Replacements in an antibody Fv against Fusicatenibacter thioredoxin

Target, thioredoxin from Fusicatenibacter (residues written without a prefix): MVEKILDTEIEEKVLKADHPVILDFWNQGCGPCQALGPVLEELSEEEKDIKFYSIRIDEGKEAVKRFRVMAAPTLLFIKGGTVKKKTIGFRSKESIAAVIEEQLRA

Starting Fv (heavy chain H: and light chain L:, each numbered sequentially): VH: EVQLQQSGAELVRPGASVKLSCTASGFTITDYYIHWVKQRPEQGLEWIGRIDPRLDDTRYAPKFQDKATITADTSSNTAYLQLSSLTSEDTAVYYCTRDTDKIMLGMGYWGQGTTLTVSS VL: DIQMTQTTSSLSASLGDRVTISCRASQDIDGNVNWYQQKPDGTVKLLIYYASYLQSGVPSRFSGSGSGTDYSLTISNLEQEDIATYFCQQYDGDSSTFGGGTKLEIK

Predicted starting complex, target first:
Amino acid sequence: MVEKILDTEIEEKVLKADHPVILDFWNQGCGPCQALGPVLEELSEEEKDIKFYSIRIDEGKEAVKRFRVMAAPTLLFIKGGTVKKKTIGFRSKESIAAVIEEQLRA
Amino acid sequence: EVQLQQSGAELVRPGASVKLSCTASGFTITDYYIHWVKQRPEQGLEWIGRIDPRLDDTRYAPKFQDKATITADTSSNTAYLQLSSLTSEDTAVYYCTRDTDKIMLGMGYWGQGTTLTVSS
Amino acid sequence: DIQMTQTTSSLSASLGDRVTISCRASQDIDGNVNWYQQKPDGTVKLLIYYASYLQSGVPSRFSGSGSGTDYSLTISNLEQEDIATYFCQQYDGDSSTFGGGTKLEIK
């Protein structure tokens, strides 16, 4: 399940997490974002050791600034409080799974 | 109104260097990627690279890694493209561009282009 | 390094025609394809982003489609103002490659 979070939750839920995190930056009126949502929900059911969060760009201005989010959708792949990879635009389930394997697996 | 105003035409000798400028108005360059694109006469568009002006972080196409240097001066809201060791292959129009607003990836704003002529 | 190939370099069509311009990527790019129009005076305009989404202010006679490695731009009901060169582009925020362009002339 992809959980919606706020700017105020980034430090505790994302940066201090002891598990890998995928953070989805999205906006309303964004077709590629709507296409990406179901892909992330499916992956979140399969990747039980990874926490999936979403944050809406127009409601998460501090996170947008902190992570230099330049376009929607943006996925951040985070482990140990460090951004390991950033992708912009729609990505297939297979593409995201490959990034998970390469960047987030111990 | 978003605008990218590029410097005027340049005529330079082979072996020299040149620095082209791109001044933004209607937005602050630290909020967006700024790209440079080359177009030789009768040829297609070639992406040179881009800068994130806030972080001074650049990316280059492999072909331009040793040819081009992209910089920005945030106080003047201006991006620059420096080209070194000029040859006739560098004769082209050079465009600066900005990505659209933060809901898509695409170069939605283009400068008018700067013509560079490298003549022996 | 991703290559974008437009095998048709020039194309001639009549007003009112339907025209399709093709673009092939050297690998699967997940629909991260944009289309640009360059008018004869050099002016460049973004038409389509993310394979199929129409940029604001672009006439609805322009459409994009495709997936994987194969993408296309379609212009229906061709108008005089559509005389231009059309470029596809792969762009992921960190790198970009343009296709070679397809020059469209109206008979």
């Amino acid at each position: 399940m992809v959980e919606k979070i706020l700017d105020t939750e980034i430090e505790e839920k994302v940066l201090k997490a002891d598990h890998p995190v995928i953070l989805d930056f999205w906006n309303q009126g964004c077709g590629p974002c709507q296409a990406l949502g179901p892909v992330l929900e499916e992956l979140s059911e399969e990747e039980k050791d990874i926490k999936f969060y979403s944050i809406r760009i127009d409601e998460g201005k501090e996170a947008v600034k902190r992570f230099r989010v330049m376009a929607a959708p943006t996925l951040l792949f985070i482990k140990g409080g460090t951004v390991k990879k950033k992708t912009i635009g729609f990505r297939s389930k297979e593409s995201i799974a490959a990034v998970i394997e390469e960047q987030l697996r111990a | 109104e978003v605008q990218l105003q590029q410097s005027g035409a340049e005529l330079v000798r082979p072996g020299a260097s040149v620095k082209l400028s791109c001044t933004a108005s209607g937005f602050t360059i630290t909020d967006y990627y700024i790209h440079w694109v080359k177009q030789r006469p009768e040829q297609g568009l070639e992406w040179i690279g881009r800068i994130d002006p806030r972080l001074d972080d650049t990316r280059y196409a492999p072909k331009f890694q040793d040819k081009a240097t992209i910089t920005a001066d945030t106080s003047s809201n201006t991006a620059y493209l420096q080209l070194s060791s000029l040859t006739s292959e560098d004769t082209a129009v050079y465009y600066c561009t900005r990505d659209t607003d933060k809901i898509m990836l695409g170069m939605g704003y283009w400068g008018q282009g700067t013509t560079l002529t490298v003549s022996s | 390094d991703i290559q974008m190939t437009q095998t048709t370099s020039s194309l001639s069509a009549s007003l009112g025609d339907r025209v399709t311009i093709s673009c092939r990527a050297s690998q699967d790019i997940d629909g991260n394809v944009n289309w640009y129009q360059q008018k004869p005076d050099g002016t460049v305009k973004l038409l389509i982003y993310y394979a199929s989404y129409l940029q604001s202010g672009v006439p609805s006679r322009f459409s994009g489609s495709g997936s994987g490695t194969d993408y296309s731009l379609t212009i229906s009901n061709l108008e005089q103002e559509d005389i231009a060169t059309y470029f596809c582009q792969q762009y992921d925020g960190d790198s970009s490659t343009f296709g070679g362009g397809t020059k469209l002339e109206i008979k």

All structures and binding outcomes here are computed predictions, and none comes from an assay.

Mutant 1. H:T30I + L:Y53N is made on the starting Fv, the first baseline. H:T30 hydrogen-bonds through its backbone to R68, and L:Y53 lies against G31 and P32. One would expect this mutant to bind far more weakly than the baseline, so it is dropped. It has no reliable modelled pose, but a small polar asparagine may cover G31 and P32 less well than an aromatic ring.

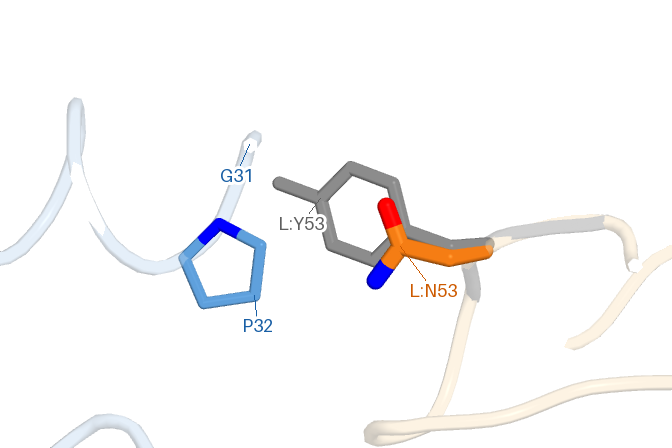
L:Y53N is overlaid on the baseline pose beside G31 and P32, with the old side chain gray, the new one orange and target residues blue. Only one of the repeated predictions is pictured each time, with dashes for its possible hydrogen bonds; the text goes by what most predictions agree on, which may be fewer bonds.

Mutant 2. In H:L105P + L:D30E, the original leucine rests on A71 and I88, while the aspartate contacts R91 and bonds to the S92 backbone. With these replacements, engagement with the target is predicted to be greatly enhanced, and the mutant becomes the baseline. L:E30 keeps the aspartate's contacts and adds hydrogen bonds to S92 and S95. H:P105 only grazes A71 and I88, and H:K102 gains a bond to the V69 backbone. Glutamate's longer reach may suit the serines, and proline may stiffen CDR-H3, but their contributions cannot be separated.

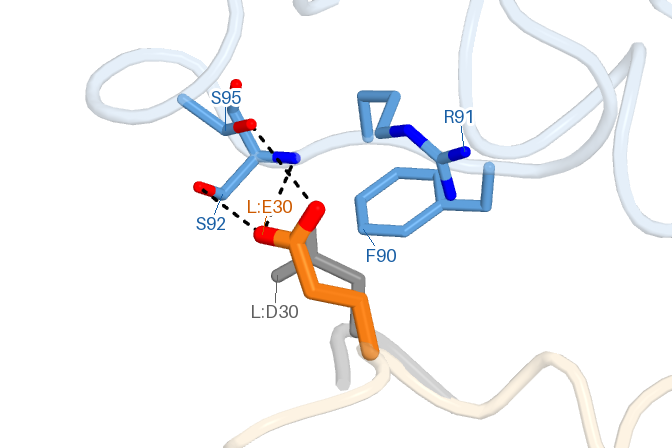
L:D30E is shown with F90, R91, S92 and S95.

Mutant 3. H:K102F + L:N32R replaces a lysine that lies on V64 and M70 and bonds to the V69 backbone, and an asparagine bonded to the F90 backbone. Relative to the baseline, it is predicted to bind worse, and it is not kept. H:F102 contacts I57, V64, V69 and M70 and forms a backbone bond with A72, but loses the V69 bond. L:R32 keeps the F90 bond while pressing against R91. Repulsion between the arginines, or the missing lysine bond, may outweigh the added packing.

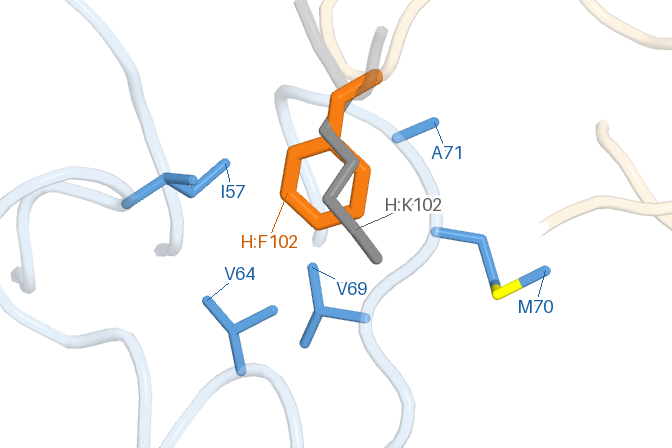
H:K102F is shown with I57, V64, V69, M70 and A71.

Mutant 4. H:I103V + L:D92Y alters an isoleucine that brushes N27 and A72 and an aspartate that brushes I88. Predicted affinity declines, and the baseline stands. H:V103 meets N27 and I57 and pairs with the A72 backbone, while L:Y92 contacts R91 and makes a backbone bond to it. However, the Fv shifts, and H:T30, H:D52 and H:R54 lose interactions with R68. Those losses plausibly cost more than the new contacts return.

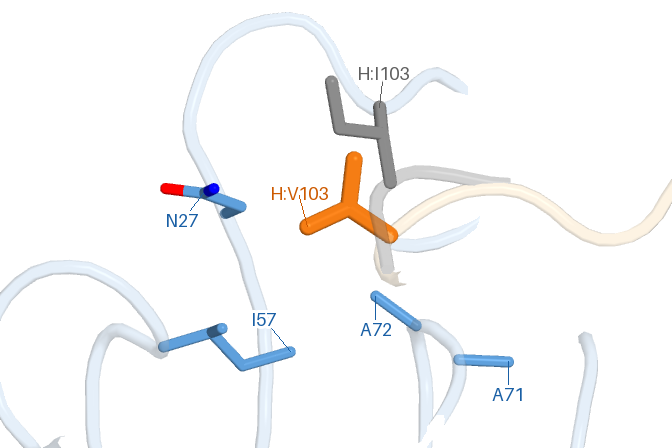
H:I103V is shown with N27, I57, A71 and A72.

Mutant 5. H:D52Y + H:K102T replaces the aspartate salt-bridged to R68 and the lysine that engages V64, V69 and M70. One would expect much weaker binding than the baseline's, and the pair is discarded. No dependable pose emerges. Tyrosine cannot supply the salt bridge, and threonine is probably too short to stand in for lysine.

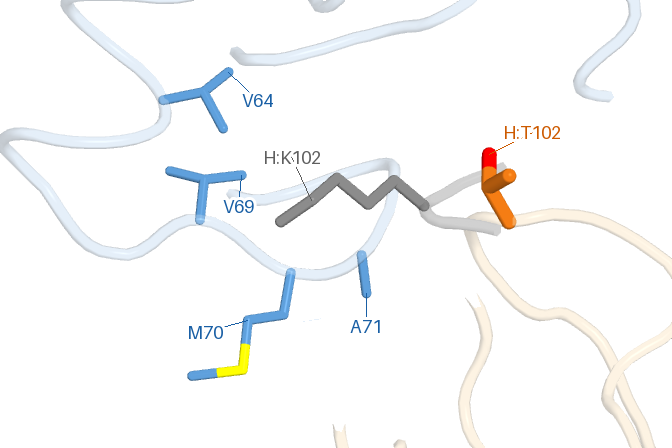
H:K102T is shown with V64, V69, M70 and A71.

Mutant 6. In L:N32T + L:Y50W, the original asparagine bonds to the F90 backbone and the tyrosine sits against P32. If the Fv takes on this pair, its engagement is expected to be severely impaired, so the baseline stays. The mutant cannot be placed with confidence. Threonine may miss the backbone bond, and the larger tryptophan may not fit the tyrosine's space.

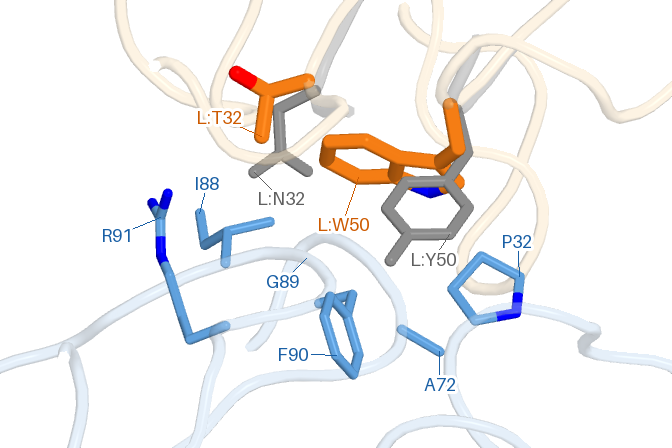
L:Y50W and L:N32T are shown with P32, A72, I88, G89, F90 and R91.

Mutant 7. H:D52I + L:Y50D changes the salt-bridge partner of R68 and the ring that covers P32. Relative to the baseline, it is predicted to bind far worse, and it is set aside. Its position on the target is uncertain. Isoleucine offers R68 no countercharge and aspartate offers P32 little nonpolar surface, so either could be responsible.

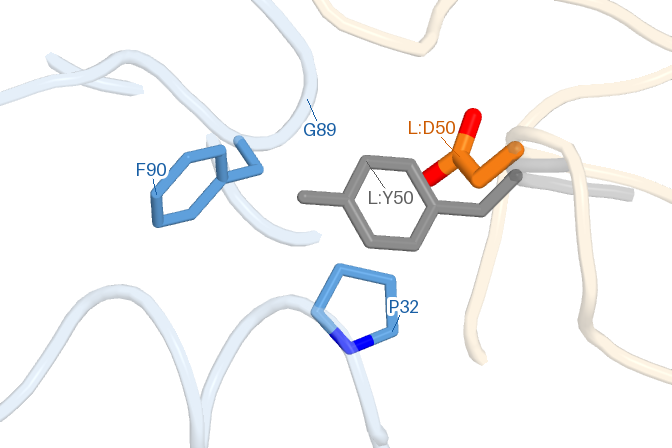
L:Y50D is overlaid on the baseline pose with P32, G89 and F90.

Mutant 8. H:Y32N + H:D99N replaces residues that each only skim M70. Computed affinity declines sharply, and neither replacement is kept. Both asparagines still skim M70, but H:K102 loses its V69 bond and M70 packing, and H:T30 loses its R68 bond. H:I103 gains contact with I57 and a backbone bond with A72. The effect seems indirect, as if one or both original residues help position the heavy-chain loops.

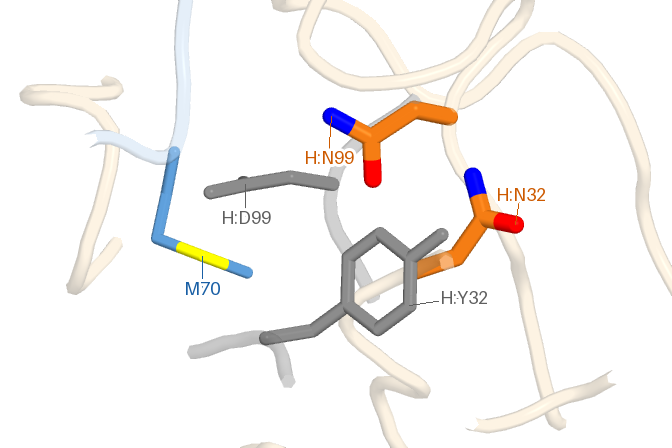
H:D99N and H:Y32N are shown with M70.

Mutant 9. In H:R54K + L:E30D, the original arginine lies against the like-charged K65 and R68 and bonds to the K65 backbone. The glutamate contacts R91 and bonds to S92 and S95. One would expect this mutant to bind more weakly, so the baseline is unchanged. H:K54 loses K65 yet stays close to R68, and H:Y33 gains a bond to K86. L:D30 touches F90, R91 and S92 but keeps only the bond to the S92 backbone, suggesting that it is too short for the serine side chains.

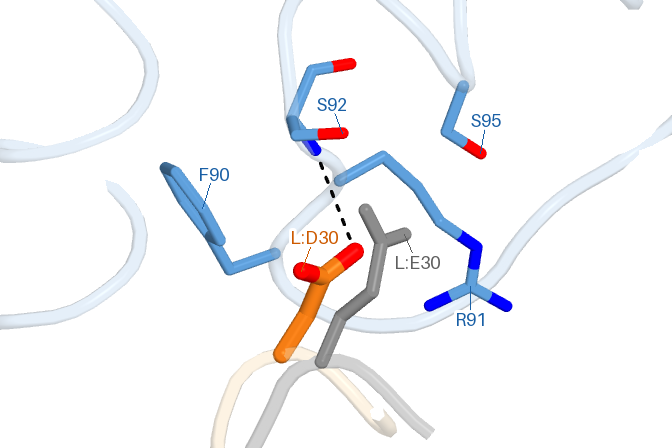
L:E30D is shown with F90, R91, S92 and S95.

Mutant 10. H:L55D + L:N32T replaces a leucine resting on R68 and the asparagine bonded to the F90 backbone. With this pair, engagement is predicted to be greatly impaired, and the mutant is dropped. There is no trustworthy pose to explain the result. An acid near R68 may be no substitute for leucine's packing, though L:N32T, shared with mutant 6, could equally be the cause.

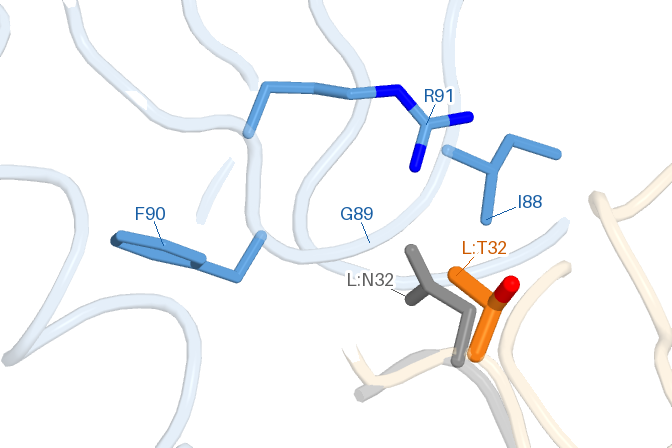
L:N32T is overlaid on the baseline pose with I88, G89, F90 and R91.

Mutant 11. L:D92E + L:G93P changes neighbouring CDR-L3 residues that lightly touch I88. Relative to the baseline, it is expected to bind much worse, and it is not adopted. L:E92 forms a salt bridge with R91 and L:P93 settles on I88, but H:L55 loses R68 and H:K102 loses its V69 bond. Local gains on the light chain may come at the expense of the heavy chain's fit.

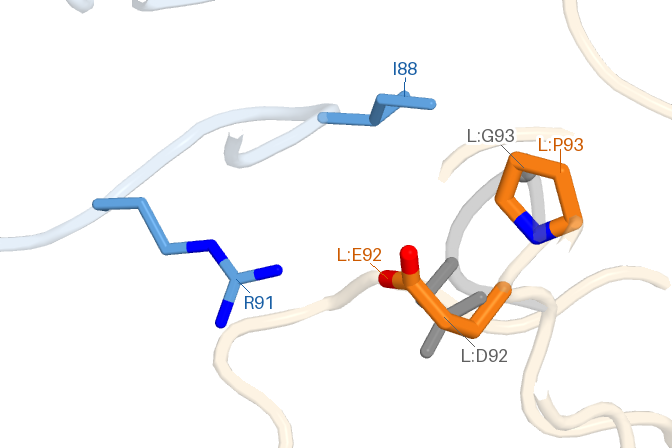
L:D92E and L:G93P are shown with I88 and R91.

Mutant 12. L:Y50L + L:G93L replaces the tyrosine on P32 and the glycine at the edge of I88. Predicted affinity falls steeply, and the baseline stands. The complex has no well-defined pose. Hydrophobicity alone may not replace the tyrosine's flat ring and hydroxyl, or CDR-L3 may need glycine's flexibility.

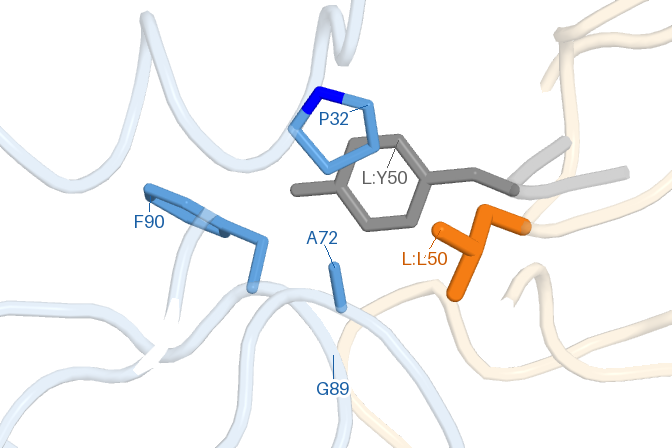
L:Y50L is shown with P32, A72, G89 and F90.

Mutant 13. H:R54L + H:I103T replaces the arginine beside K65 and R68 and the isoleucine that brushes N27 and A72. One would expect this mutant to bind more tightly, and it becomes the baseline. H:L54 lies against R68 and gives up the K65 bond, while H:T103 lightly touches N27, C30 and A72. Leucine plausibly keeps useful packing while removing a repulsion that the lysine of mutant 9 retains, although threonine may also contribute.

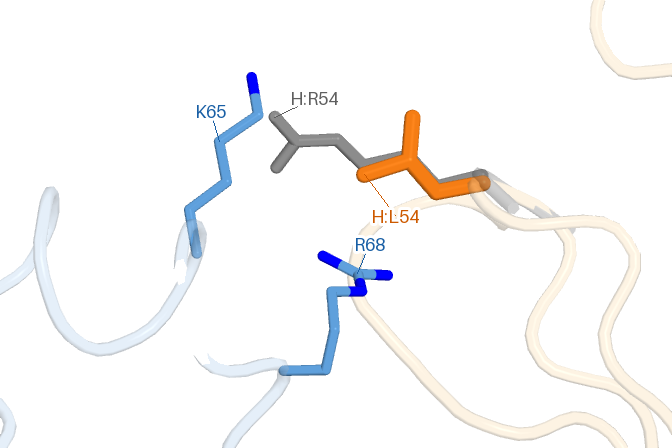
H:R54L is shown with K65 and R68.

Mutant 14. H:D52Y + L:D92L replaces one aspartate salt-bridged to R68 and another that grazes I88 and R91. If the Fv takes on both, engagement is expected to be badly impaired, so neither is kept. The modelled Fv binds in a different pose, with H:Y52 on I57 and D58 and L:L92 on I88. Together with mutants 5 and 7, this suggests that the salt bridge helps orient the Fv.

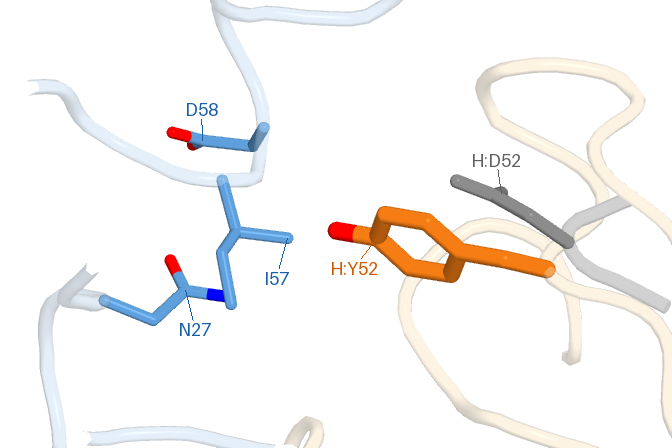
H:D52Y is shown with N27, I57 and D58, with the baseline overlaid on the new pose.

Mutant 15. In H:K102M + H:T103Y, the original lysine contacts V64 and M70 and bonds to the V69 backbone, while the threonine skims N27, C30 and A72. Relative to the baseline, the mutant is predicted to bind worse, and it is discarded. H:M102 makes no lasting contact, and H:Y103 only grazes N27 and A72. Methionine is nearly as long as lysine but lacks its amino group, which may be what holds this side chain in place.

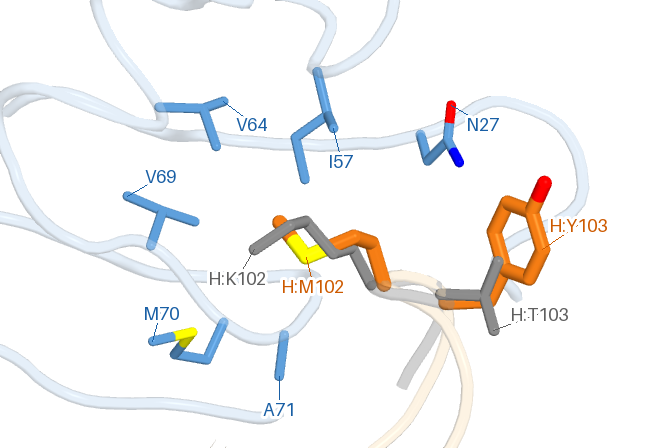
H:K102M and H:T103Y are shown with N27, I57, V64, V69, M70 and A71.

Mutant 16. H:P105I + L:E30L replaces the proline that brushes A71, A72 and I88 and the glutamate that engages R91, S92 and S95. Modelled affinity declines greatly, and the baseline stays. H:I105 has no stable contact, and L:L30 rests on F90 and S92 without hydrogen bonds. The Fv shifts, breaking the bonds from H:T30 and H:D52 to R68 and the H:K102 contact with V64. Losing either the polar anchor or the proline's constraint could explain the movement.

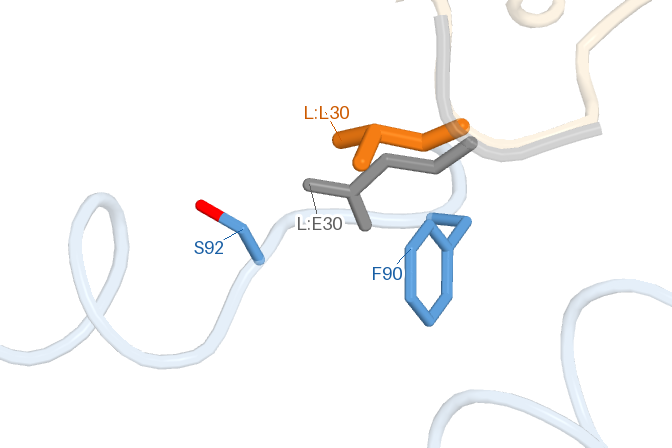
L:E30L is shown with F90 and S92, with the baseline overlaid on the new pose.

Mutant 17. L:E30D + L:G93S changes the glutamate that meets R91, S92 and S95 and the glycine that skims I88. One would expect weaker binding than the baseline's, and the pair is not kept. L:D30 makes only glancing contact with F90, R91 and S92, and L:S93 adds nothing at I88. As in mutant 9, the shorter acid appears to lack the necessary reach.

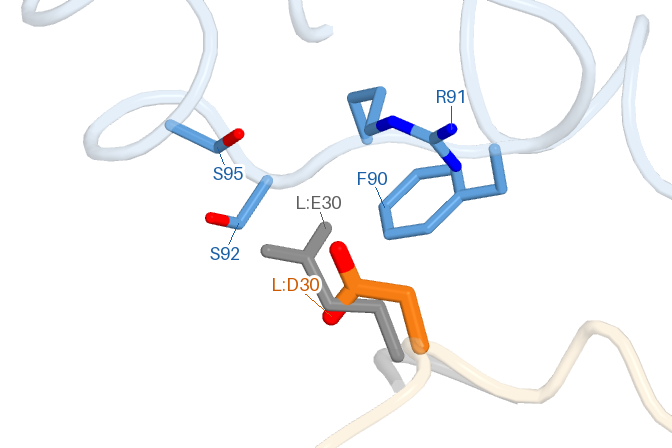
L:E30D is shown with F90, R91, S92 and S95.

Mutant 18. H:T100N + H:M104H replaces a threonine with no persistent target contact and a methionine that grazes A71 and A72. With this pair, engagement is predicted to be enhanced, and the mutant becomes the baseline. H:H104 hydrogen-bonds to the G29 backbone, while H:N100 still has no lasting contact. H:T103 now rests on N27 and pairs with the A72 backbone, and L:N32 bonds to the I88 backbone. Histidine's polar ring may help seat CDR-H3, though an indirect effect of the asparagine is also possible.

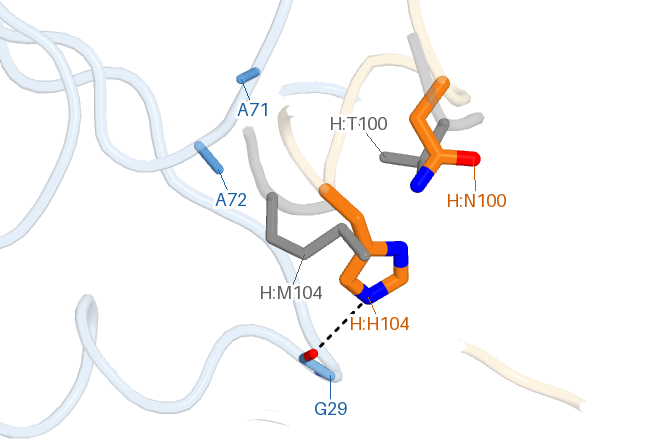
H:M104H and H:T100N are shown with G29, A71 and A72.

The best design overall is mutant 18, which carries H:R54L + H:T100N + H:I103T + H:M104H + H:L105P + L:D30E. It is predicted to bind far better than the starting Fv, and its interface is modelled with confidence.

Final Fv: VH: EVQLQQSGAELVRPGASVKLSCTASGFTITDYYIHWVKQRPEQGLEWIGRIDPLLDDTRYAPKFQDKATITADTSSNTAYLQLSSLTSEDTAVYYCTRDNDKTHPGMGYWGQGTTLTVSS VL: DIQMTQTTSSLSASLGDRVTISCRASQDIEGNVNWYQQKPDGTVKLLIYYASYLQSGVPSRFSGSGSGTDYSLTISNLEQEDIATYFCQQYDGDSSTFGGGTKLEIK

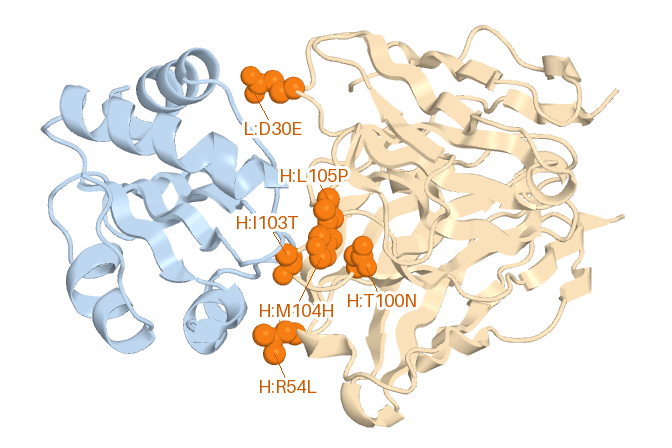
The whole final complex is shown with the target pale blue, the Fv pale orange and the side chains that differ from the start as orange spheres.

Because every replacement comes in a pair, preferences at single positions are inferences. Around K65 and R68, the predictions favor aspartate at H:52 for the salt bridge, uncharged leucines at H:54 and H:55, and an intact backbone bond from H:T30. In the middle of the site, where H:Y33 covers M70, they favor lysine at H:102 for V69 and M70, threonine at H:103 for N27 and A72, histidine at H:104 for G29, and proline at H:105.

On the light chain, they favor glutamate at L:30, long enough to reach S92 and S95 and, in the final model, to form a salt bridge with R91. Asparagine at L:32 bonds to the target backbone. Tyrosines at L:50 and L:53 cover the surface around P32, with L:Y50 also bonding to the A72 and G89 backbones.

The predictions argue against positive charge beside K65, R68 or R91, a shorter or nonpolar side chain at L:30, and nonpolar substitutes for H:K102. They also suggest caution at H:Y32, H:D99, L:D92 and L:G93, despite the slight contact these residues make. New contacts are not predicted to pay off when they come with the loss of the R68 salt bridge or the V69 backbone bond.